# Fitting a minibinder to an ArsR family regulator

An exposed tryptophan beside acidic side chains poses a mixed chemical problem. Its broad ring offers a surface to bury, while the nearby carboxylates are costly to remove from water unless polar partners replace it. Such a site lay on the target here, an ArsR family transcriptional regulator from Burkholderiaceae.

Target sequence, possibly one domain of the protein: MSFADRVLTALRADSQAMMTDLQLAKALGNADASKLSHHLLLLQDSGLVAKTATSGWRLTWAGHDRAEARSVA

Starting minibinder, 79 residues: SLNRPVTEAERALLVRAVAEIVRRRLAGERVDLKDVFVRLYREEGLGSEREARDVARHAFDGELAAELYSLYRELRAAA

Folding the sequences together gives this model.
Amino acid sequence: MSFADRVLTALRADSQAMMTDLQLAKALGNADASKLSHHLLLLQDSGLVAKTATSGWRLTWAGHDRAEARSVA
Amino acid sequence: SLNRPVTEAERALLVRAVAEIVRRRLAGERVDLKDVFVRLYREEGLGSEREARDVARHAFDGELAAELYSLYRELRAAA
């Protein structure tokens, strides 16, 4: 599973929350902040995540689709 | 992006759009989410195509995405 797909999966697992960069880094095993920020910007450019008005990140619909396609329950 | 809350009429249309997306995806179609909403918005005479796309972006690419996807999941499971 790619790092990008791990980011989407982490956001999907938090069913109601928007996650900050810090919360995401912790969820990903204390992932490197620069690497995470880079991937979040790439995911945003691909339309899979969106920045919230209050400084968090959430999945778009397309992000939910992508994360669900990767999900094996 | 949308600088106002989604209206009750727009929310009802988003629900209808999600229901259509469910039906068409279950039928094997690749469905453009925003195009479905834009078509319904124009059919209902709620505003311009530009305004419809702003609402769709706010919804599917933003604040309402999780809620709408949750509804999508529920309707898909019920079918």
């Amino acid at each position: 599973m790619s790092f990008a797909d791990r980011v989407l999966t982490a956001l999907r697992a938090d069913s109601q929350a928007m996650m900050t960069d810090l919360q995401l880094a912790k969820a990903l095993g204390n992932a490197d902040a620069s690497k995470l920020s880079h991937h979040l910007l790439l995911l945003q450019d691909s339309g899979l995540v969106a920045k919230t008005a209050t400084s968090g990140w959430r999945l778009t619909w397309a992000g939910h689709d992508r994360a669900e396609a990767r999900s094996v329950a | 992006s949308l600088n106002r809350p989604v209206t009750e009429a727009e929310r009802a249309l988003l629900v209808r759009a999600v229901a259509e997306i469910v039906r068409r995806r279950l039928a094997g179609e690749r469905v453009d989410l925003k195009d479905v909403f834009v078509r319904l918005y124009r059919e209902e005479g709620l505003g311009s195509e530009r305004e419809a796309r702003d609402v769709a972006r706010h919804a599917f690419d933003g604040e309402l995405a999780a809620e709408l996807y949750s509804l999508y999941r529920e309707l898909r499971a019920a079918a």

All structures and binding effects described here were predicted by computation, not measured.

At the start, binder residues V18, L33, F60, L68, Y69 and Y72 surrounded target W61. Binder R25 paired with target D65, and binder R73 and R76 with target E68. Each design was built on the baseline, the best sequence so far, and compared with it. Substitutions always refer to the binder.

## Design 1: D61V/R73P

D61, in helix 3, grazed target A50 and T60. R73, in helix 4, formed a salt bridge with target E68 but lay near the like charge of target R12. The design scored far below the baseline, and no reliable binding pose emerged. Proline probably disturbed helix 4 while removing the charge, although the valine may have contributed.

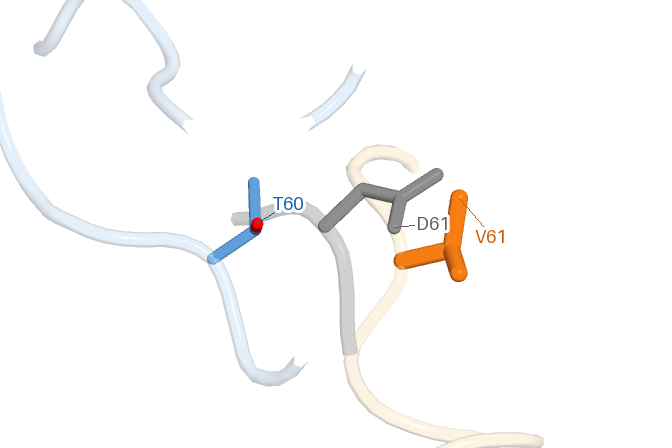
D61V beside target T60, with the old side chain gray, the new one orange and target residues blue. Only one of the repeated predictions is pictured each time, with dashes for its possible hydrogen bonds; only those that persist from model to model count as bonds in the text.

## Design 2: I21V/L33P

I21, in helix 1, made only light contact with target W61, while L33, in helix 2, packed against it. The modelled interface improved, and both substitutions entered the baseline. V21 still brushed the tryptophan and P33 still packed on it, so the contacts did not explain the gain.

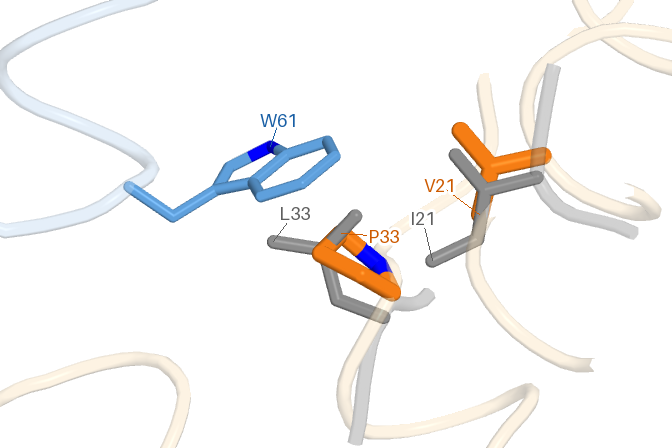
L33P and I21V around target W61.

## Design 3: F60T/Y69L

F60, in helix 3, lay against target W61 and shared a backbone-to-backbone hydrogen bond with it. Y69, in helix 4, contacted target W61, H64, D65 and E68 and hydrogen-bonded to D65. The predicted effect was strongly negative. The binder could not be placed with confidence, plausibly because two aromatic rings and the tyrosine hydroxyl had gone at once.

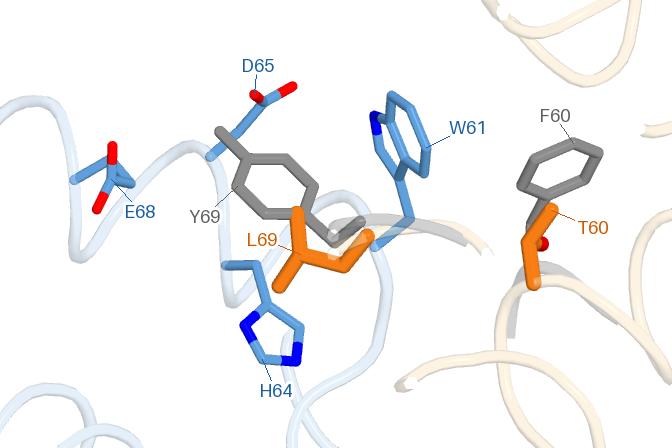
Y69L and F60T overlaid on the baseline pose, with target W61, H64, D65 and E68.

## Design 4: P33V/D61S/Y69N

P33 rested on target W61, D61 skimmed target A50 and T60, and Y69 spanned the tryptophan and its polar neighbours. This design was a far poorer predicted binder, with no dependable pose. Asparagine can form hydrogen bonds but lacks tyrosine's reach and flat surface, a likely cost that could not be separated from the other changes.

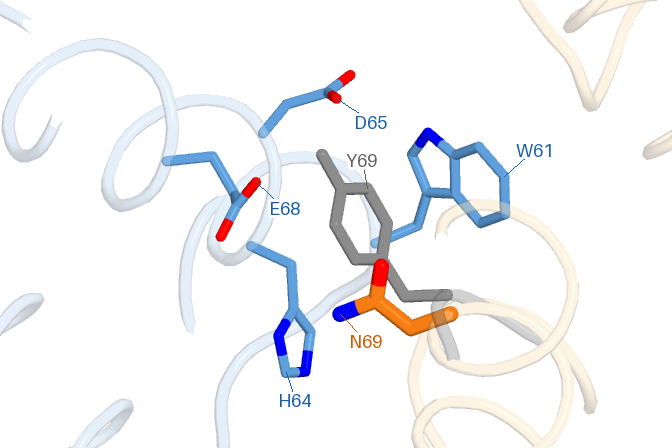
Y69N overlaid on the baseline pose, facing target W61, H64, D65 and E68.

## Design 5: F60D/D61N

F60 held target W61 through packing and a backbone hydrogen bond, and D61 lightly touched target A50 and T60. The modelled interface deteriorated. D60 packed on target T60 and hydrogen-bonded to the backbone of target W61, N61 packed on target A50, and binder A65 lost its contact with target T60. The new contacts apparently did not make up for the loss of nonpolar cover over the tryptophan.

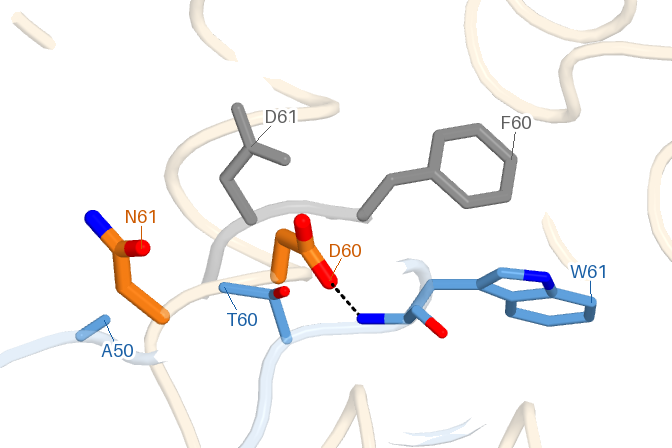
F60D and D61N with target A50, T60 and W61.

## Design 6: P33K/D61Y/A66S

P33 packed against target W61, while D61 only grazed target A50 and T60, as A66 in helix 4 did target H64. The result scored far below the baseline.

K33 still met the tryptophan, Y61 packed on target G47 and T60, and S66 packed on and hydrogen-bonded to target H64. Binder Y69 gained a hydrogen bond to target E68, but the salt bridge from binder R25 to target D65 disappeared. That loss, or the cost of partly burying a lysine, may have outweighed the added contacts.

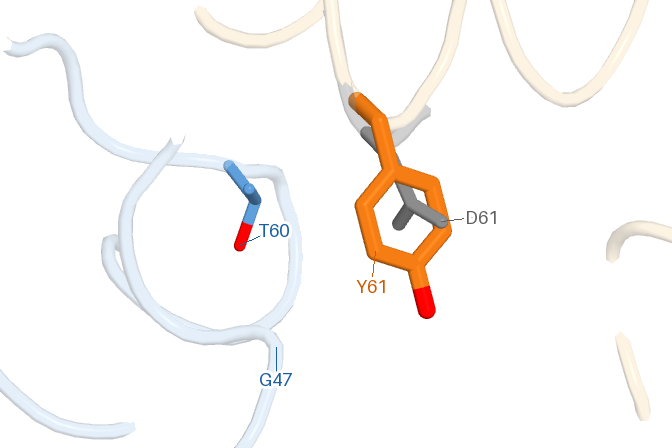
D61Y with target G47 and T60.

## Design 7: E63Y/Y69N

In helix 4, E63 just reached target R58, whereas Y69 lay across target W61, H64, D65 and E68. The predicted effect was large and negative, and the pose became uncertain. Y69N, shared with design 4, was the likelier cause, since it replaced the more extensively engaged residue.

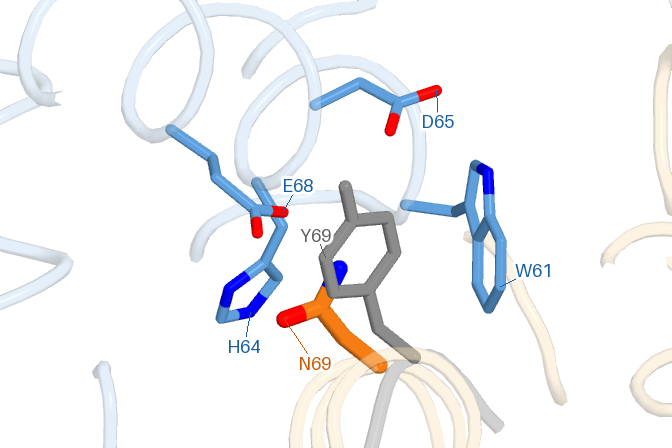
Y69N near target W61, H64, D65 and E68.

## Design 8: D61N/R73D

D61 sat at the edge of target A50 and T60, and R73 paired with target E68 close to target R12. The modelled interface deteriorated sharply. N61 kept the same faint contacts, while D73 put a negative charge beside target E68. Turning an attraction into a repulsion probably cost more than was gained by removing a positive charge near the target arginine.

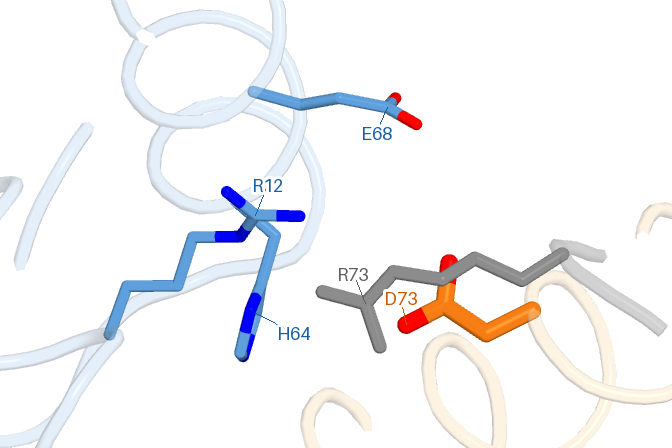
R73D with target R12, H64 and E68.

## Design 9: P33F/F60I/L68F

P33, F60 and L68 packed on target W61 from helices 2, 3 and 4. The design was a much poorer predicted binder and had no well-defined pose. All three replacements were hydrophobic, which suggested that shape mattered around the tryptophan as well as nonpolar character.

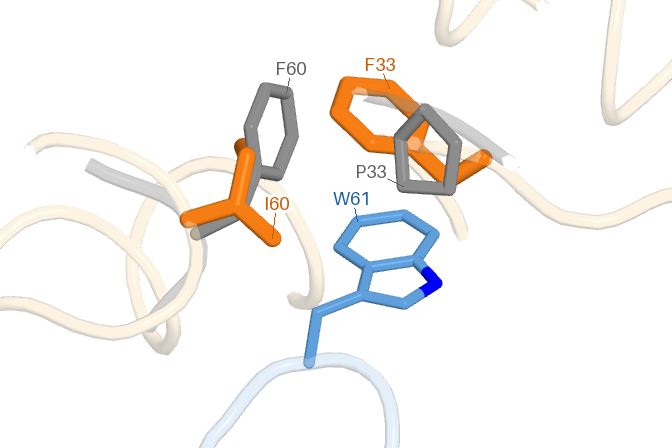
F60I and P33F around target W61.

## Design 10: V18A/E63D/A66H

V18, in helix 1, packed on target W61, while E63 and A66 made marginal contact with target R58 and H64, respectively. The design scored above the baseline, and all three substitutions were carried forward.

A18 still packed on the tryptophan, and D63 formed a salt bridge with target R58. H66 hydrogen-bonded to the backbone of target S15 and lay against Q16 and A17 in the same target loop. Binder Y69 also gained a hydrogen bond to target E68. The benefit probably came from extending the polar rim while preserving the core, although no substitution was tested alone.

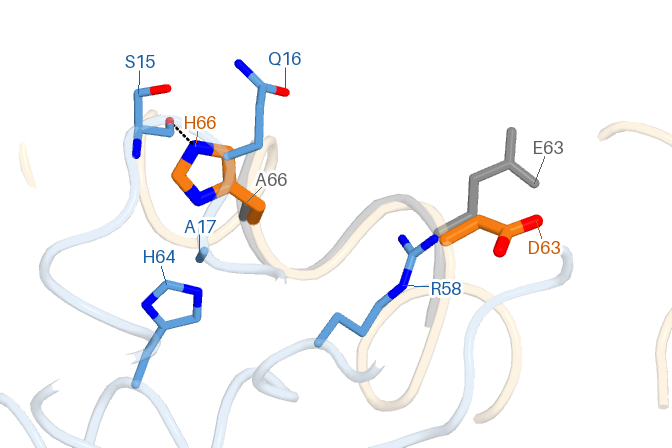
A66H and E63D with target S15, Q16, A17, R58 and H64.

## Design 11: R25L/D63E/R73H

R25, in helix 1, formed a salt bridge with target D65, as D63 did with target R58 and R73 with target E68. The predicted effect was negative. L25 made no stable contact, E63 had a backbone-mediated hydrogen bond with target R58, and H73 hydrogen-bonded to target E68. Binder R30 took over the pairing with target D65, and binder H66 added packing on target H64. These replacements seemed to compensate only partly for the original charge pairs.

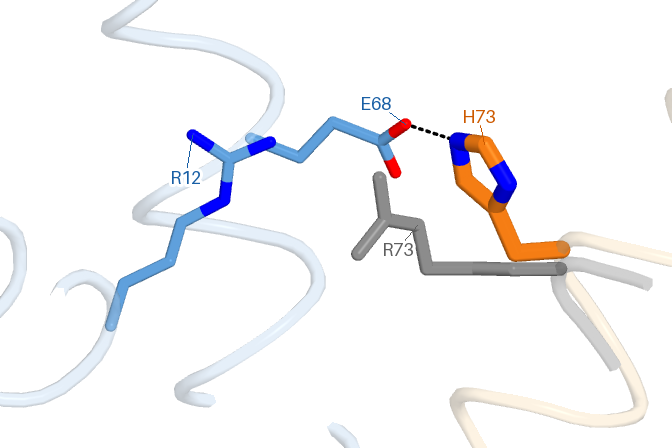
R73H with target R12 and E68.

## Design 12: L68F/R76E

L68 lay against target W61, and R76, further along helix 4, paired with target E68. This combination scored far below the baseline. F68 kept contact with the tryptophan, but binder A18 lost it. E76 found no lasting partner, and binder R73 was no longer near target R12. The larger ring may have crowded the core, while the charge reversal removed an attraction to the target's acidic surface.

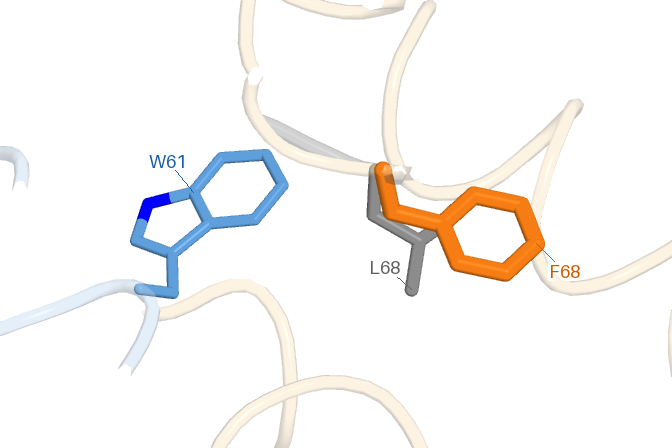
L68F beside target W61.

## Design 13: P33L/L68R

Both P33 and L68 lined the pocket for target W61. The modelled interface deteriorated severely, leaving no trustworthy pose. Leucine at position 33 had packed on the tryptophan in the starting design, so suspicion fell mainly on L68R, which put a long, charged side chain at a nonpolar position.

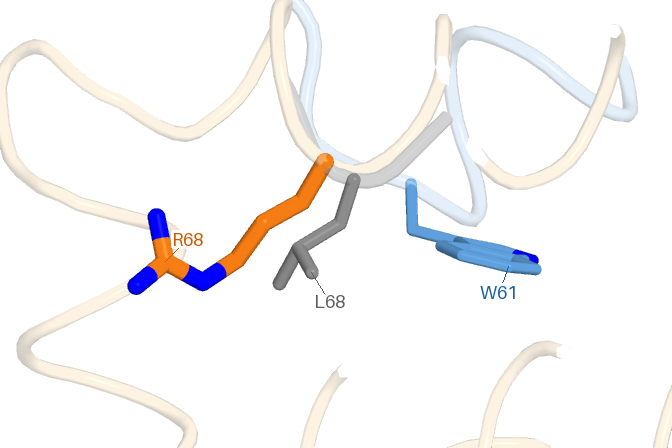
L68R overlaid on the baseline pose, beside target W61.

## Design 14: R25Y/Y69L/Y72D

R25 paired with target D65, Y69 hydrogen-bonded to target D65 and E68, and both Y69 and its helix 4 neighbour Y72 packed on target W61. The outcome was a far poorer predicted binder. Its placement was unresolved, probably because aromatic cover and polar partners were removed together and a carboxylate was added near an acidic patch.

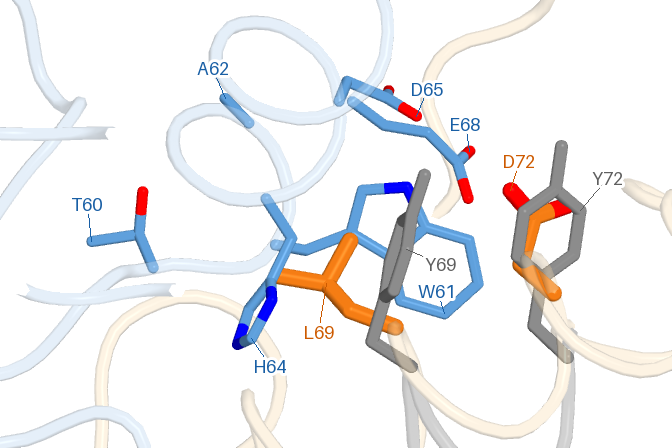
Y69L and Y72D overlaid on the baseline pose, with target residues including W61, H64, D65 and E68.

## Design 15: G62D/H66W/Y69N

G62, in a binder loop, brushed target R58. H66 engaged target S15, Q16 and A17, and Y69 lay along the target helix bearing W61. The predicted effect was heavily negative, with no convincing pose. Losing the tyrosine again offered an explanation, though aspartate may also have strained the binder loop, and tryptophan may have been too bulky at position 66.

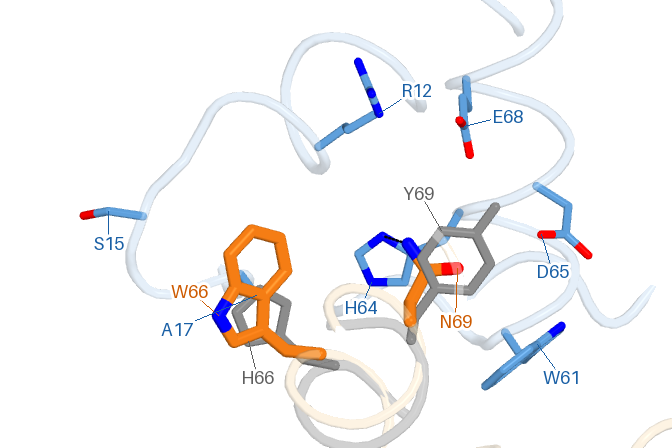
Y69N and H66W with target R12, S15, A17, W61, H64, D65 and E68.

## Design 16: R25E/A65V/Y69G

R25 and Y69 both engaged target D65, with Y69 also covering target W61, and A65, in helix 4, sat against target T60. The design scored far below the baseline and could not be reliably positioned. Each change was a plausible liability: glutamate reversed a paired charge, valine added bulk, and glycine removed a side chain and tends to weaken helices.

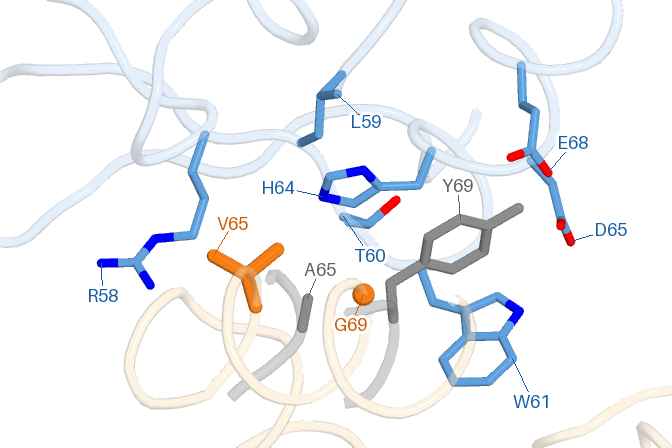
Y69G and A65V overlaid on the baseline pose, with target residues including T60, W61, H64, D65 and E68.

## Design 17: L13A/A18V/D63P

L13, in helix 1, had no persistent target contact, A18 packed on target W61, and D63 paired with target R58. The predicted effect was roughly neutral, and the baseline was kept. A13 likewise lacked a stable contact, V18 packed on the tryptophan, P63 only grazed target R58, and binder Y69 lost its hydrogen bond to target E68. Unless the substitutions offset one another, neither that bond nor the salt bridge at position 63 appeared essential.

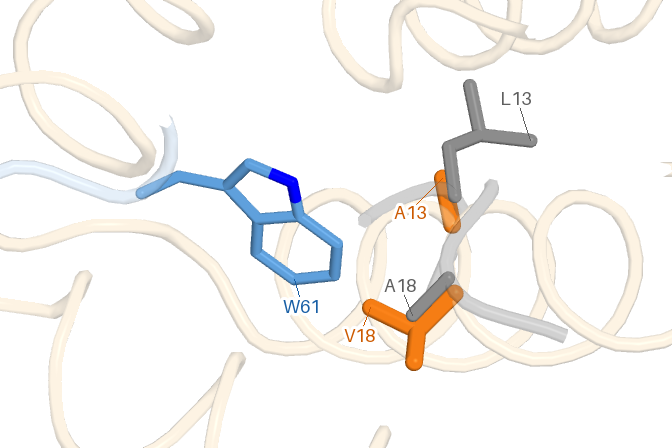
A18V and L13A with target W61.

## Design 18: R25Y/A65T/Y69I

R25 supplied a salt bridge to target D65, A65 packed on target T60, and Y69 contacted target W61, H64, D65 and E68. The modelled interface deteriorated greatly, and no pose was secure. Isoleucine, like leucine before it, offered neither a ring nor a hydroxyl, a likely loss compounded by removal of the arginine.

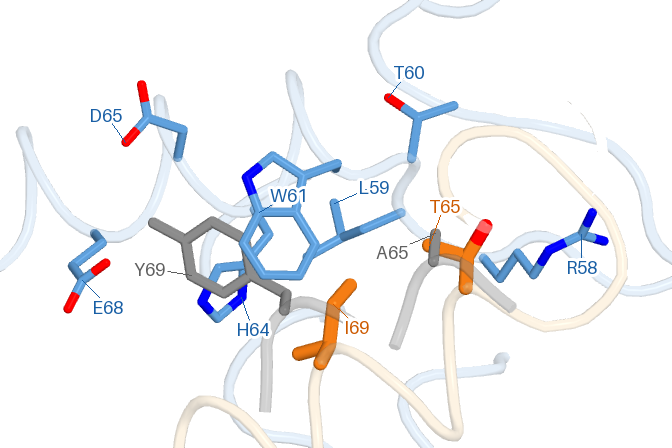
Y69I and A65T overlaid on the baseline pose, with target residues including T60, W61, H64, D65 and E68.

## The resulting minibinder

Design 10 was the best overall, carrying V18A/I21V/L33P/E63D/A66H. It was a far better predicted binder than the start, and its interface was modelled with confidence.

Final sequence: SLNRPVTEAERALLVRAAAEVVRRRLAGERVDPKDVFVRLYREEGLGSEREARDVARHAFDGDLAHELYSLYRELRAAA

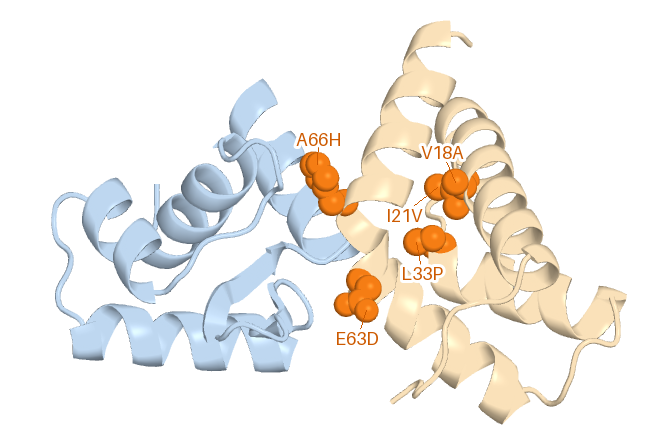
The whole final complex, with the target pale blue, the binder pale orange and side chains that differ from the start as orange spheres.

## What this target wants from a binder

The predictions favored a closely fitted nonpolar pocket around target W61, built from binder A18, P33, F60, L68, Y69 and Y72, with a backbone hydrogen bond from F60. Position 18 accommodated alanine or valine, and the small A65 fitted against target T60. Tyrosine at position 69 combined packing with hydrogen bonds to the target's acidic residues. Every design that replaced it lost a reliable pose, though each carried other substitutions too.

Around that core, the predictions favored arginines at binder positions 25, 73 and 76, facing target D65 and E68, and histidine at 66, reaching the target loop at S15 to A17. Aspartate at 63 complemented target R58 but seemed replaceable.

The changes to avoid, as inferred from combined substitutions, were removing the aromatic rings at 60, 69 or 72, adding bulk or charge at 68, placing acidic residues at 25, 73 or 76, and putting proline at 73.